Side-chain swaps in a nanobody against Desulfovibrio hemerythrin

An aspartate on one helix of hemerythrin from Desulfovibrio is the meeting point of this site, touched by both CDR1 and CDR2 of the starting nanobody (VHH). All structures and binding outcomes here come from computational prediction, not from measurement.

Target sequence: MPMLEWNESLSINFTEIDDQHKELITMINVLYDMMISNNNSDQDVLNIISDLHTYILEHFGAEVRIMKKYDYPETPAHINEHKEFIAKVNEVENLCNNGAANTSMEILNYLSTWLVQHINDTDKRLGMFIHSQSAN

Starting nanobody: QVQLQESGGGLVQAGGSLRLSCAASGSISRISRMGWYRQAPGKQRELLASIGYYPFSRYADSVKDRFTISRDNAKNTVYLQINSLKPEDTAVYYCNSIRAIGADEAIQYWGQGTQVTVSS

Predicted starting complex, target first:
């Protein structure tokens, strides 16, 4: 059973960002499966964490570009949430590099919960703002 | 330091196919995701496809039904299979690698490019 599933309640009605959220969910599920499996090397886990970290920077960069395009007033607060999440992803990567990979399950649970909450609150407000601008 | 070397470009007739290769060497630990871009004369460089260590592939909408990216991690090589080529696919094709480091930095490298020319 996957740790996270995409469903339409997570959509912010903005295709580029929705597609990126689907990919993040997929990456988190693969990392979860690797962490609960005894068939993967530590290097396999580190590689997926590096992919996740790199993609998160790209994804948040896309959100910042969109927020600036629309002059979104909550941009500074939204960026601060991004910085907190990236710091946690970096912490997970450091723990795995130091051989503490099996203590990362609690951190993985944190990251997945954070992502869903961020999408359903902070990204939804961005989506609603964008559509309020285009409806006129 | 990372070096990216593209190969496999050339002249091909419309409807044909090519397989581009990009071999990475040097500090492989500085690589995470790899991708292919192209730049036609007078145009901006555009992303075509990217892939990570676990094969999460992404494609530009314009090419997703004709191009396939794949990766051989043992050889540190990424491939782009480009099918059903059209004259508008004529461009220099560039390999790229990127890896996040720290909280908000990334290391990025580019190859020198390989020319693909599609004749009608």
């Amino acid at each position: 059973m996957p740790m996270l599933e995409w469903n339409e309640s997570l959509s912010i009605n903005f295709t580029e960002i929705d597609d990126q959220h689907k990919e993040l969910i997929t990456m988190i599920n693969v990392l979860y499966d690797m962490m609960i499996s005894n068939n993967n090397s530590d290097q396999d886990v580190l590689n997926i964490i590096s992919d996740l970290h790199t993609y998160i920077l790209e994804h948040f960069g896309a959100e910042v570009r969109i927020m600036k395009k629309y002059d979104y007033p909550e941009t500074p607060a939204h960026i601060n949430e991004h910085k907190e999440f990236i710091a946690k992803v970096n912490e997970v990567e450091n723990l795995c590099n130091n051989g503490a990979a099996n203590t990362s399950m609690e951190i993985l649970n944190y990251l997945s919960t954070w992502l869903v909450q961020h999408i359903n609150d902070t990204d939804k407000r961005l989506g609603m703002f964008i559509h309020s601008q285009s409806a006129n | 330091q990372v070096q990216l070397q593209e190969s496999g470009g050339g002249l091909v007739q419309a409807g044909g196919s090519l397989r581009l290769s990009c071999a990475a060497s040097g500090s492989i630990s500085r690589i995470s995701r790899m991708g292919w871009y192209r730049q036609a004369p007078g145009k901006q460089r555009e992303l075509l496809a990217s892939i990570g260590y676990y094969p999460f592939s992404r494609y530009a909408d314009s090419v997703k039904d004709r191009f396939t990216i794949s990766r051989d991690n043992a050889k540190n090589t990424v491939y782009l299979q480009i099918n059903s080529l059209k004259p508008e696919d004529t461009a220099v094709y560039y390999c790229n690698s990127i890896r996040a480091i720290g909280a908000d930095e990334a290391i990025q490298y580019w190859g020198q490019g390989t020319q693909v020319t599609v004749s009608s």

Numbering is sequential along each chain and follows no antibody scheme. The aspartate is target Asp51. Binder Ser32, Tyr53 and Tyr54 hydrogen-bond to it, Phe56 and Arg58 lie against a neighbouring helix, and CDR3 covers target His53, Thr54 and Leu57. Every swap is in the binder, and each candidate is built on and compared with the incumbent, the best design so far.

(1) G52H/G102Y replaces two glycines. Gly52 in CDR2 grazes target Asp51, and the backbone of Gly102 in CDR3 hydrogen-bonds to target His53. The candidate ranks far lower, and the model cannot place it reliably on the target. Glycine fits tight spaces and unusual backbone angles, so either ring may crowd or distort its loop.

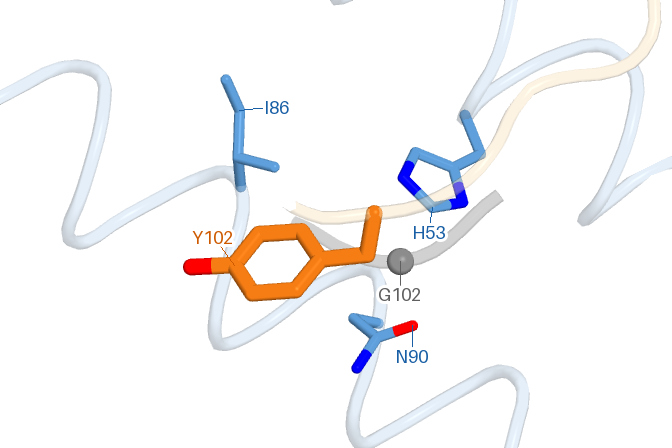
G102Y near target His53, Ile86 and Asn90, laid onto the earlier pose, with the old side chain gray, the new one orange and target residues blue. The close-ups each come from a single predicted structure, whose polar contacts are dashed; the text follows the consensus of the predictions, so the two can differ.

(2) Y53S/G102N alters Gly102 again, along with CDR2 Tyr53, which rests on target Asn47 and Asp51 and bonds to Asp51 through its backbone. This pair ranks far lower, with no dependable pose. Serine gives up the ring's packing surface and asparagine restricts the backbone more than glycine, and either could be responsible.

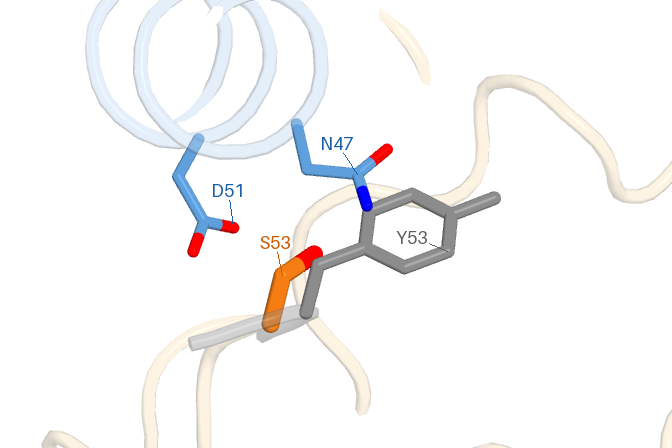
Y53S beside target Asn47 and Asp51.

(3) Y53N changes only the tyrosine lying against target Asn47 and Asp51. It ranks lower. Asn53 keeps the backbone bond and adds a side-chain hydrogen bond to Asp51, but the packing disappears. CDR3 gains some contact, while binder Ser32 and Arg99 lose hydrogen bonds. A new polar bond apparently does not repay the loss of the ring.

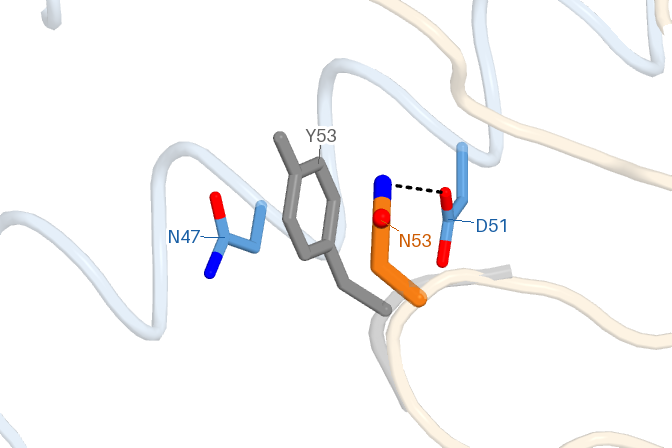
Y53N with target Asn47 and Asp51.

(4) G52N/Y54R/S57H falls entirely within CDR2. Tyr54 packs against target Val30 and Ile48 and makes a backbone bond to Asp51, while Gly52 and Ser57 only brush target Asp51 and Glu23, respectively. The result ranks far lower and has no settled binding mode. Arginine plausibly suits the hydrophobic patch poorly, though the other swaps may contribute.

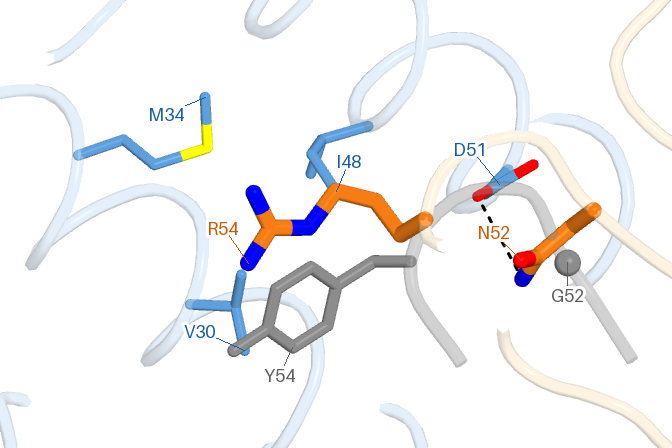
Y54R and G52N near target Val30, Met34, Ile48 and Asp51.

(5) A106F enlarges a CDR3 alanine that just reaches target Leu57. The candidate ranks lower. The ring makes no more contact with Leu57 than the methyl group does, and binder Ser32 and Arg99 lose hydrogen bonds around target Ser50. The bulk may shift the binder without adding useful packing.

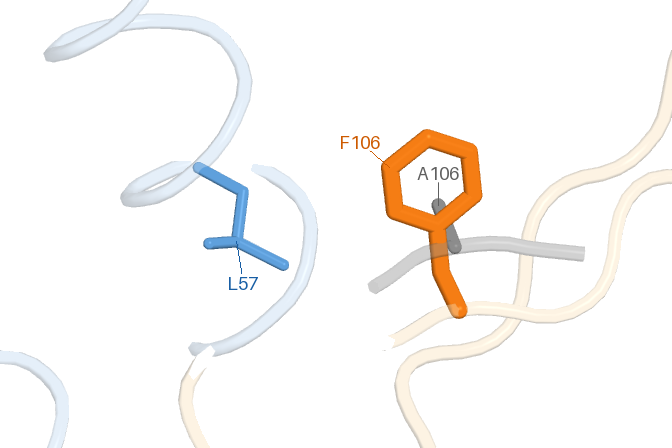
A106F next to target Leu57.

(6) R58Y/G102Y exchanges CDR2 Arg58, which lies on target Glu23 and Tyr55 and forms a salt bridge with Glu23, and Gly102, the backbone partner of target His53. It ranks far below the incumbent, and its placement is uncertain. Tyrosine cannot supply the salt bridge, but G102Y also appears in candidate 1, so the loss cannot be assigned to position 58.

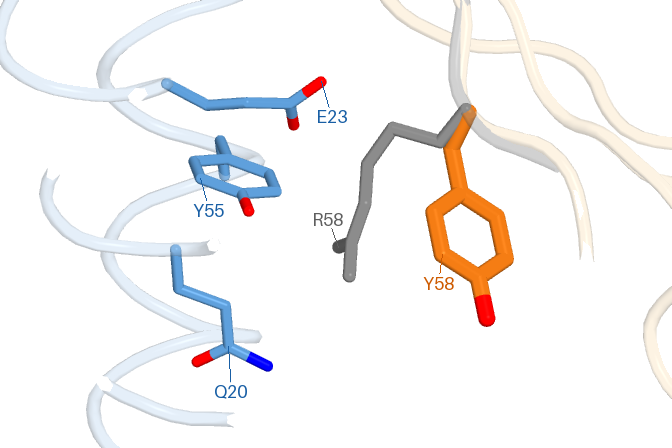
R58Y laid onto the earlier pose, with target Gln20, Glu23 and Tyr55.

(7) F56L/R99H/E105L spans CDR2 and CDR3. Phe56 sits on target Thr26 and Met27, Arg99 hydrogen-bonds to target Ser50 and pairs with Glu93, and Glu105 skims target Leu57. The combination ranks far lower, and no reliable complex emerges. Leucine offers less surface than phenylalanine, and histidine is shorter than arginine and mostly neutral, so several explanations are open.

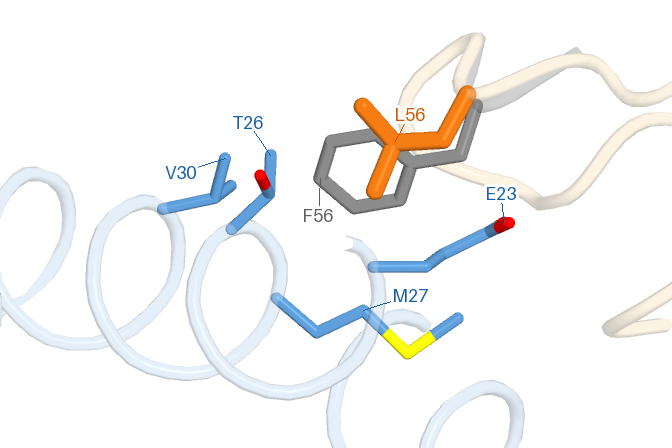
F56L facing target Glu23, Thr26, Met27 and Val30.

(8) G52A/A106G adds a methyl group where the binder grazes target Asp51 and removes one where it grazes target Leu57. The ranking is far lower, with no trustworthy pose. Every replacement of Gly52 so far accompanies such a result, which suggests little room there, although none is tested alone.

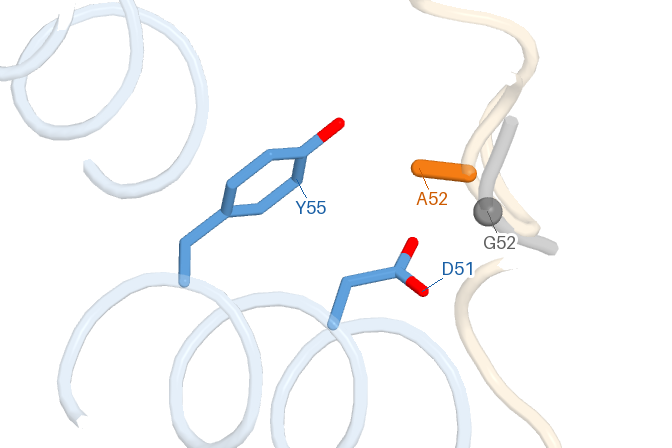
G52A near target Asp51 and Tyr55.

(9) S32E/Y53H changes CDR1 Ser32, which hydrogen-bonds to target Ser50, Asp51 and Thr54, and Tyr53, which covers target Asn47 and Asp51. This candidate ranks lower. Glu32 holds only Ser50, and His53 of the binder keeps the Asn47 packing and backbone bond but no longer packs on Asp51. Binder Arg99 loses its partners too. An added carboxylate and a smaller ring may both fit poorly beside Asp51.

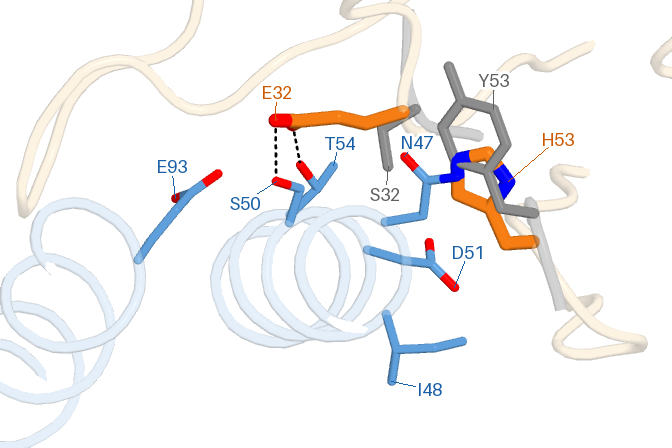
S32E and Y53H among target Asn47, Ile48, Ser50, Asp51, Thr54 and Glu93.

(10) R33K/Y53E replaces CDR1 Arg33, which leans on target Thr54, and the tyrosine over target Asn47 and Asp51. It ranks far lower. Lys33 forms a salt bridge with target Glu58 and Glu53 bonds to target Ser50, but Glu53 also brings its negative charge close to Asp51. That repulsion, with the hydrogen bonds lost by binder Ser32, probably outweighs the gains.

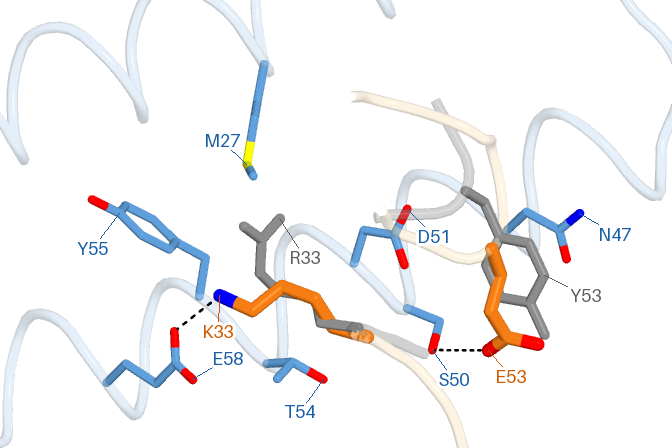
R33K and Y53E with target Met27, Asn47, Ser50, Asp51, Thr54, Tyr55 and Glu58.

(11) I98K puts a charge in place of a CDR3 isoleucine that packs against target Thr54. The candidate ranks higher and becomes the incumbent. Lys98 forms a salt bridge with target Glu58. Because the swap stands alone, the gain belongs to it, most likely because a long, flexible cation reaches an acid that isoleucine cannot engage.

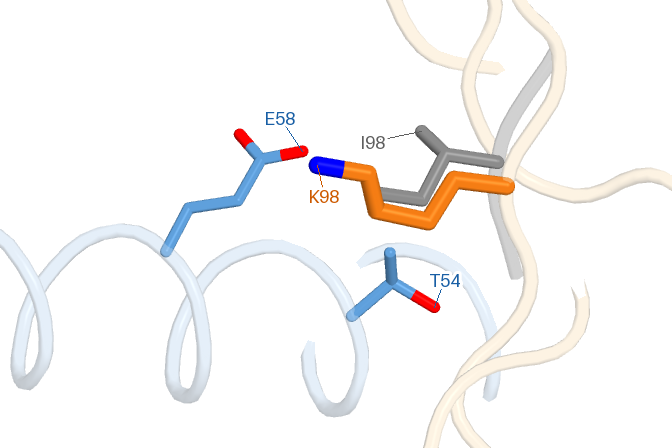
I98K beside target Thr54 and Glu58.

(12) S57R/G102N/D104P changes Ser57 and Asp104, in slight contact with target Glu23 and Leu57, respectively, and Gly102, bonded to target His53. The trio ranks far lower. Arg57 finds no lasting partner, Pro104 still only skims Leu57, and Asn102 trades the His53 bond for a faint touch on target Asn90. Binder Arg99 also loses its salt bridge. Asparagine and proline may together restrict the shape of CDR3.

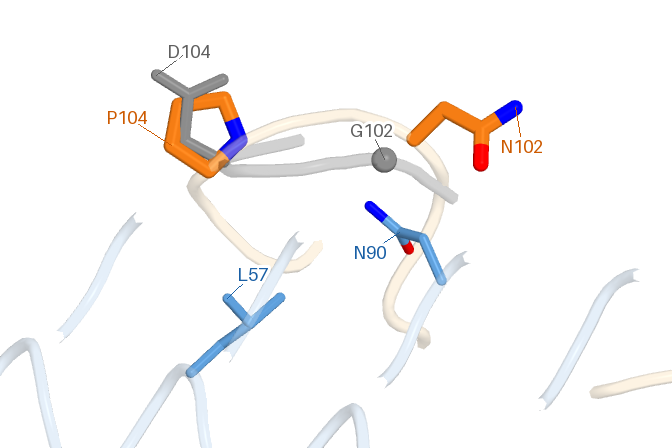
G102N and D104P near target Leu57 and Asn90.

(13) R99K/A103G/A106L is confined to CDR3. Arg99 engages target Ser50 and Glu93, Ala103 brushes target Leu57, Ile86 and Asn90, and Ala106 has no consistent contact in this incumbent. The candidate ranks higher, and all three swaps carry forward. Lys99 keeps little contact, Gly103 takes over the backbone bond to target His53 from Gly102, and Leu106 packs against Leu57. A more flexible loop may let leucine settle where phenylalanine does not, but no swap is isolated.

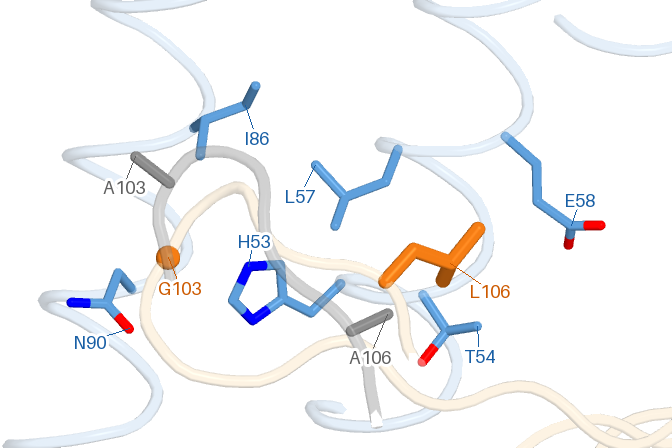
A103G and A106L with target His53, Thr54, Leu57, Glu58, Ile86 and Asn90.

(14) S57A removes the hydroxyl from a serine at the edge of target Glu23. The ranking is about level, and the incumbent stays. Ala57 makes no persistent contact, and binder Phe56 slips off target Ile48. The hydroxyl seems to contribute little.

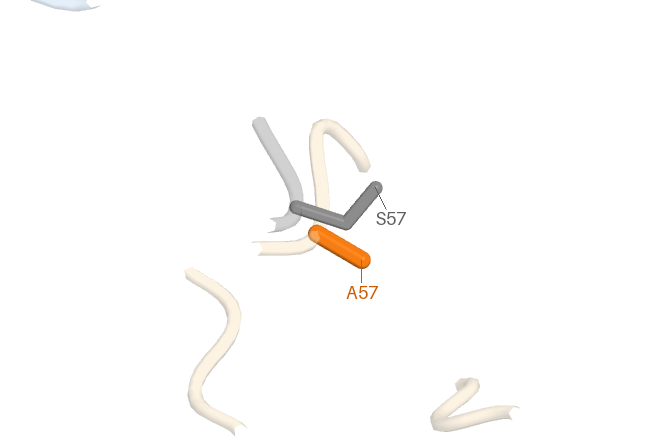
S57A, with no target residue close enough to be drawn.

(15) S32R/P55G replaces Ser32, hydrogen-bonded to target Ser50 and Asp51, and CDR2 Pro55, which has no regular partner. This pair ranks higher and forms the new incumbent. Arg32 holds no stable contact and Gly55 barely reaches target Glu23, so their own contacts do not explain the gain. Elsewhere, binder Ser50 bonds to target Glu58, Tyr54 takes over target Asn47 from Tyr53, and Phe56 packs against Glu23. Removing proline may let CDR2 reseat, and arginine may suit the acidic surroundings.

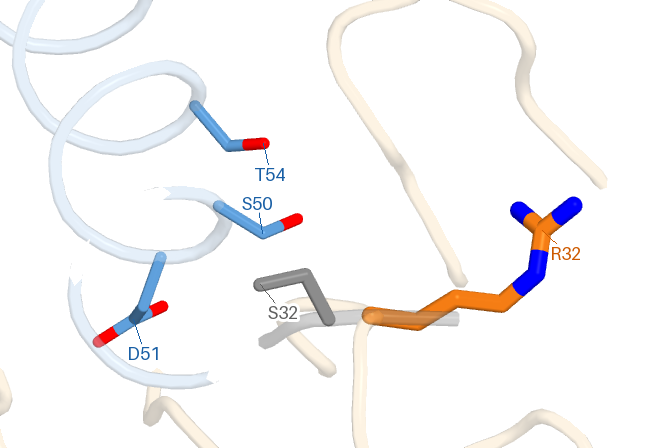
S32R near target Ser50, Asp51 and Thr54.

(16) Y54Q/G55R changes Tyr54, which now bonds to target Asp44 and packs against Asp44, Asn47 and Ile48, and Gly55, which grazes target Glu23. It ranks far lower. Gln54 retains only Ile48, Arg55 finds no steady partner, and binder Asp104 picks up target Ile86. Losing the aromatic ring is a likely cause, consistent with candidate 4, though losing glycine's flexibility may also matter.

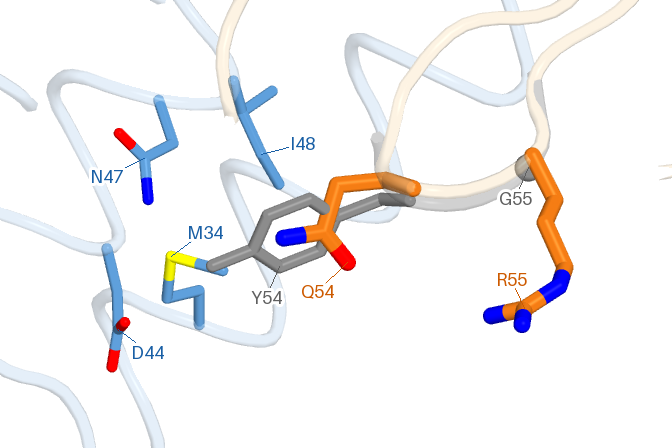
Y54Q and G55R near target Met34, Asp44, Asn47 and Ile48.

(17) F56Y/G103Y introduces two tyrosines. Phe56 nestles among target Glu23, Thr26, Met27, Val30 and Ile48, and Gly103 makes the backbone bond to target His53. The candidate falls far lower in the ranking. Tyr103 keeps that bond and reaches target Lys83, Ile86 and Ala87, but Tyr56 loses Glu23 and Ile48. Binder Arg33 leaves target Asp51 for Glu23, and binder Ser50 releases target Glu58. The added bulk at either position may displace the binder from its better seating.

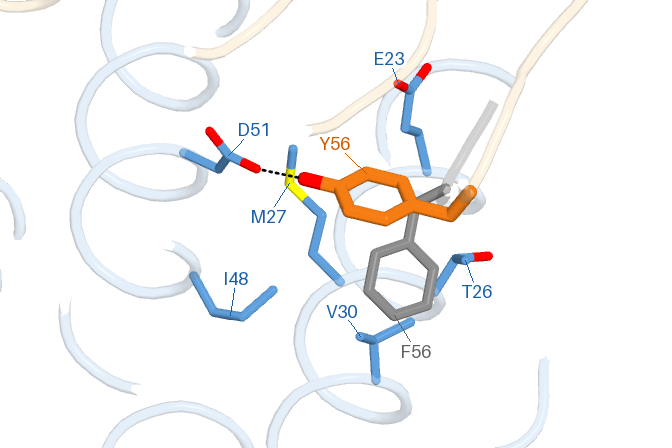
F56Y with the old binder laid onto the new pose, showing target Glu23, Thr26, Met27, Val30, Ile48 and Asp51.

The best design overall is candidate 15, which carries S32R/P55G/I98K/R99K/A103G/A106L. It ranks far higher than the start, and its predicted interface is confident.

Final nanobody: QVQLQESGGGLVQAGGSLRLSCAASGSISRIRRMGWYRQAPGKQRELLASIGYYGFSRYADSVKDRFTISRDNAKNTVYLQINSLKPEDTAVYYCNSKKAIGGDELIQYWGQGTQVTVSS

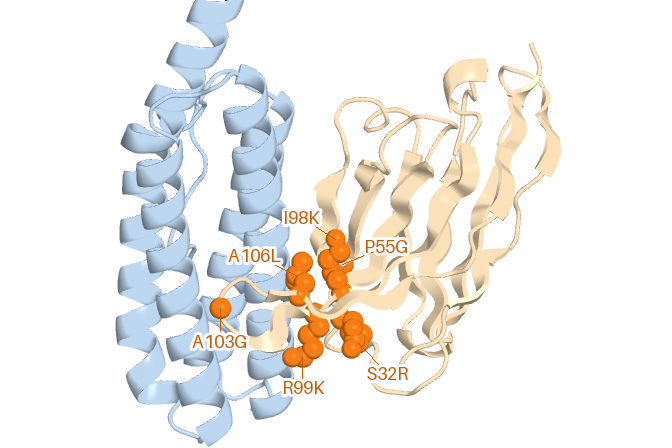
The final complex, with the target pale blue, the binder pale orange and the side chains that differ from the start as orange spheres.

The predictions favor positive side chains that reach the target's acids. Binder Lys98 pairs with target Glu58 and is the only gain traced to a single swap. In the final model, binder Arg33 pairs with target Asp51 and Glu58, Arg58 with Glu16, and framework Lys64 with Asp19. Charge alone seems insufficient, since arginines at binder positions 54, 55 and 57 all appear in much lower-ranked candidates.

They also favor keeping the CDR2 aromatics: Tyr54 over target Asp44, Asn47 and Ile48, Phe56 on the patch around target Met27 and Val30, and Tyr53, for which no tested replacement does as well. In CDR3, the preferred arrangement has backbone bonds from Ala100 and Gly103 to target Thr54 and His53, respectively, with Leu106 against target Leu57.

The changes to avoid, by these predictions, are acids near target Asp51, phenylalanine at binder position 106, and replacement of the glycines at binder positions 52, 55, 102 and 103. The evidence on acids and glycines comes only from combined swaps and is correspondingly tentative.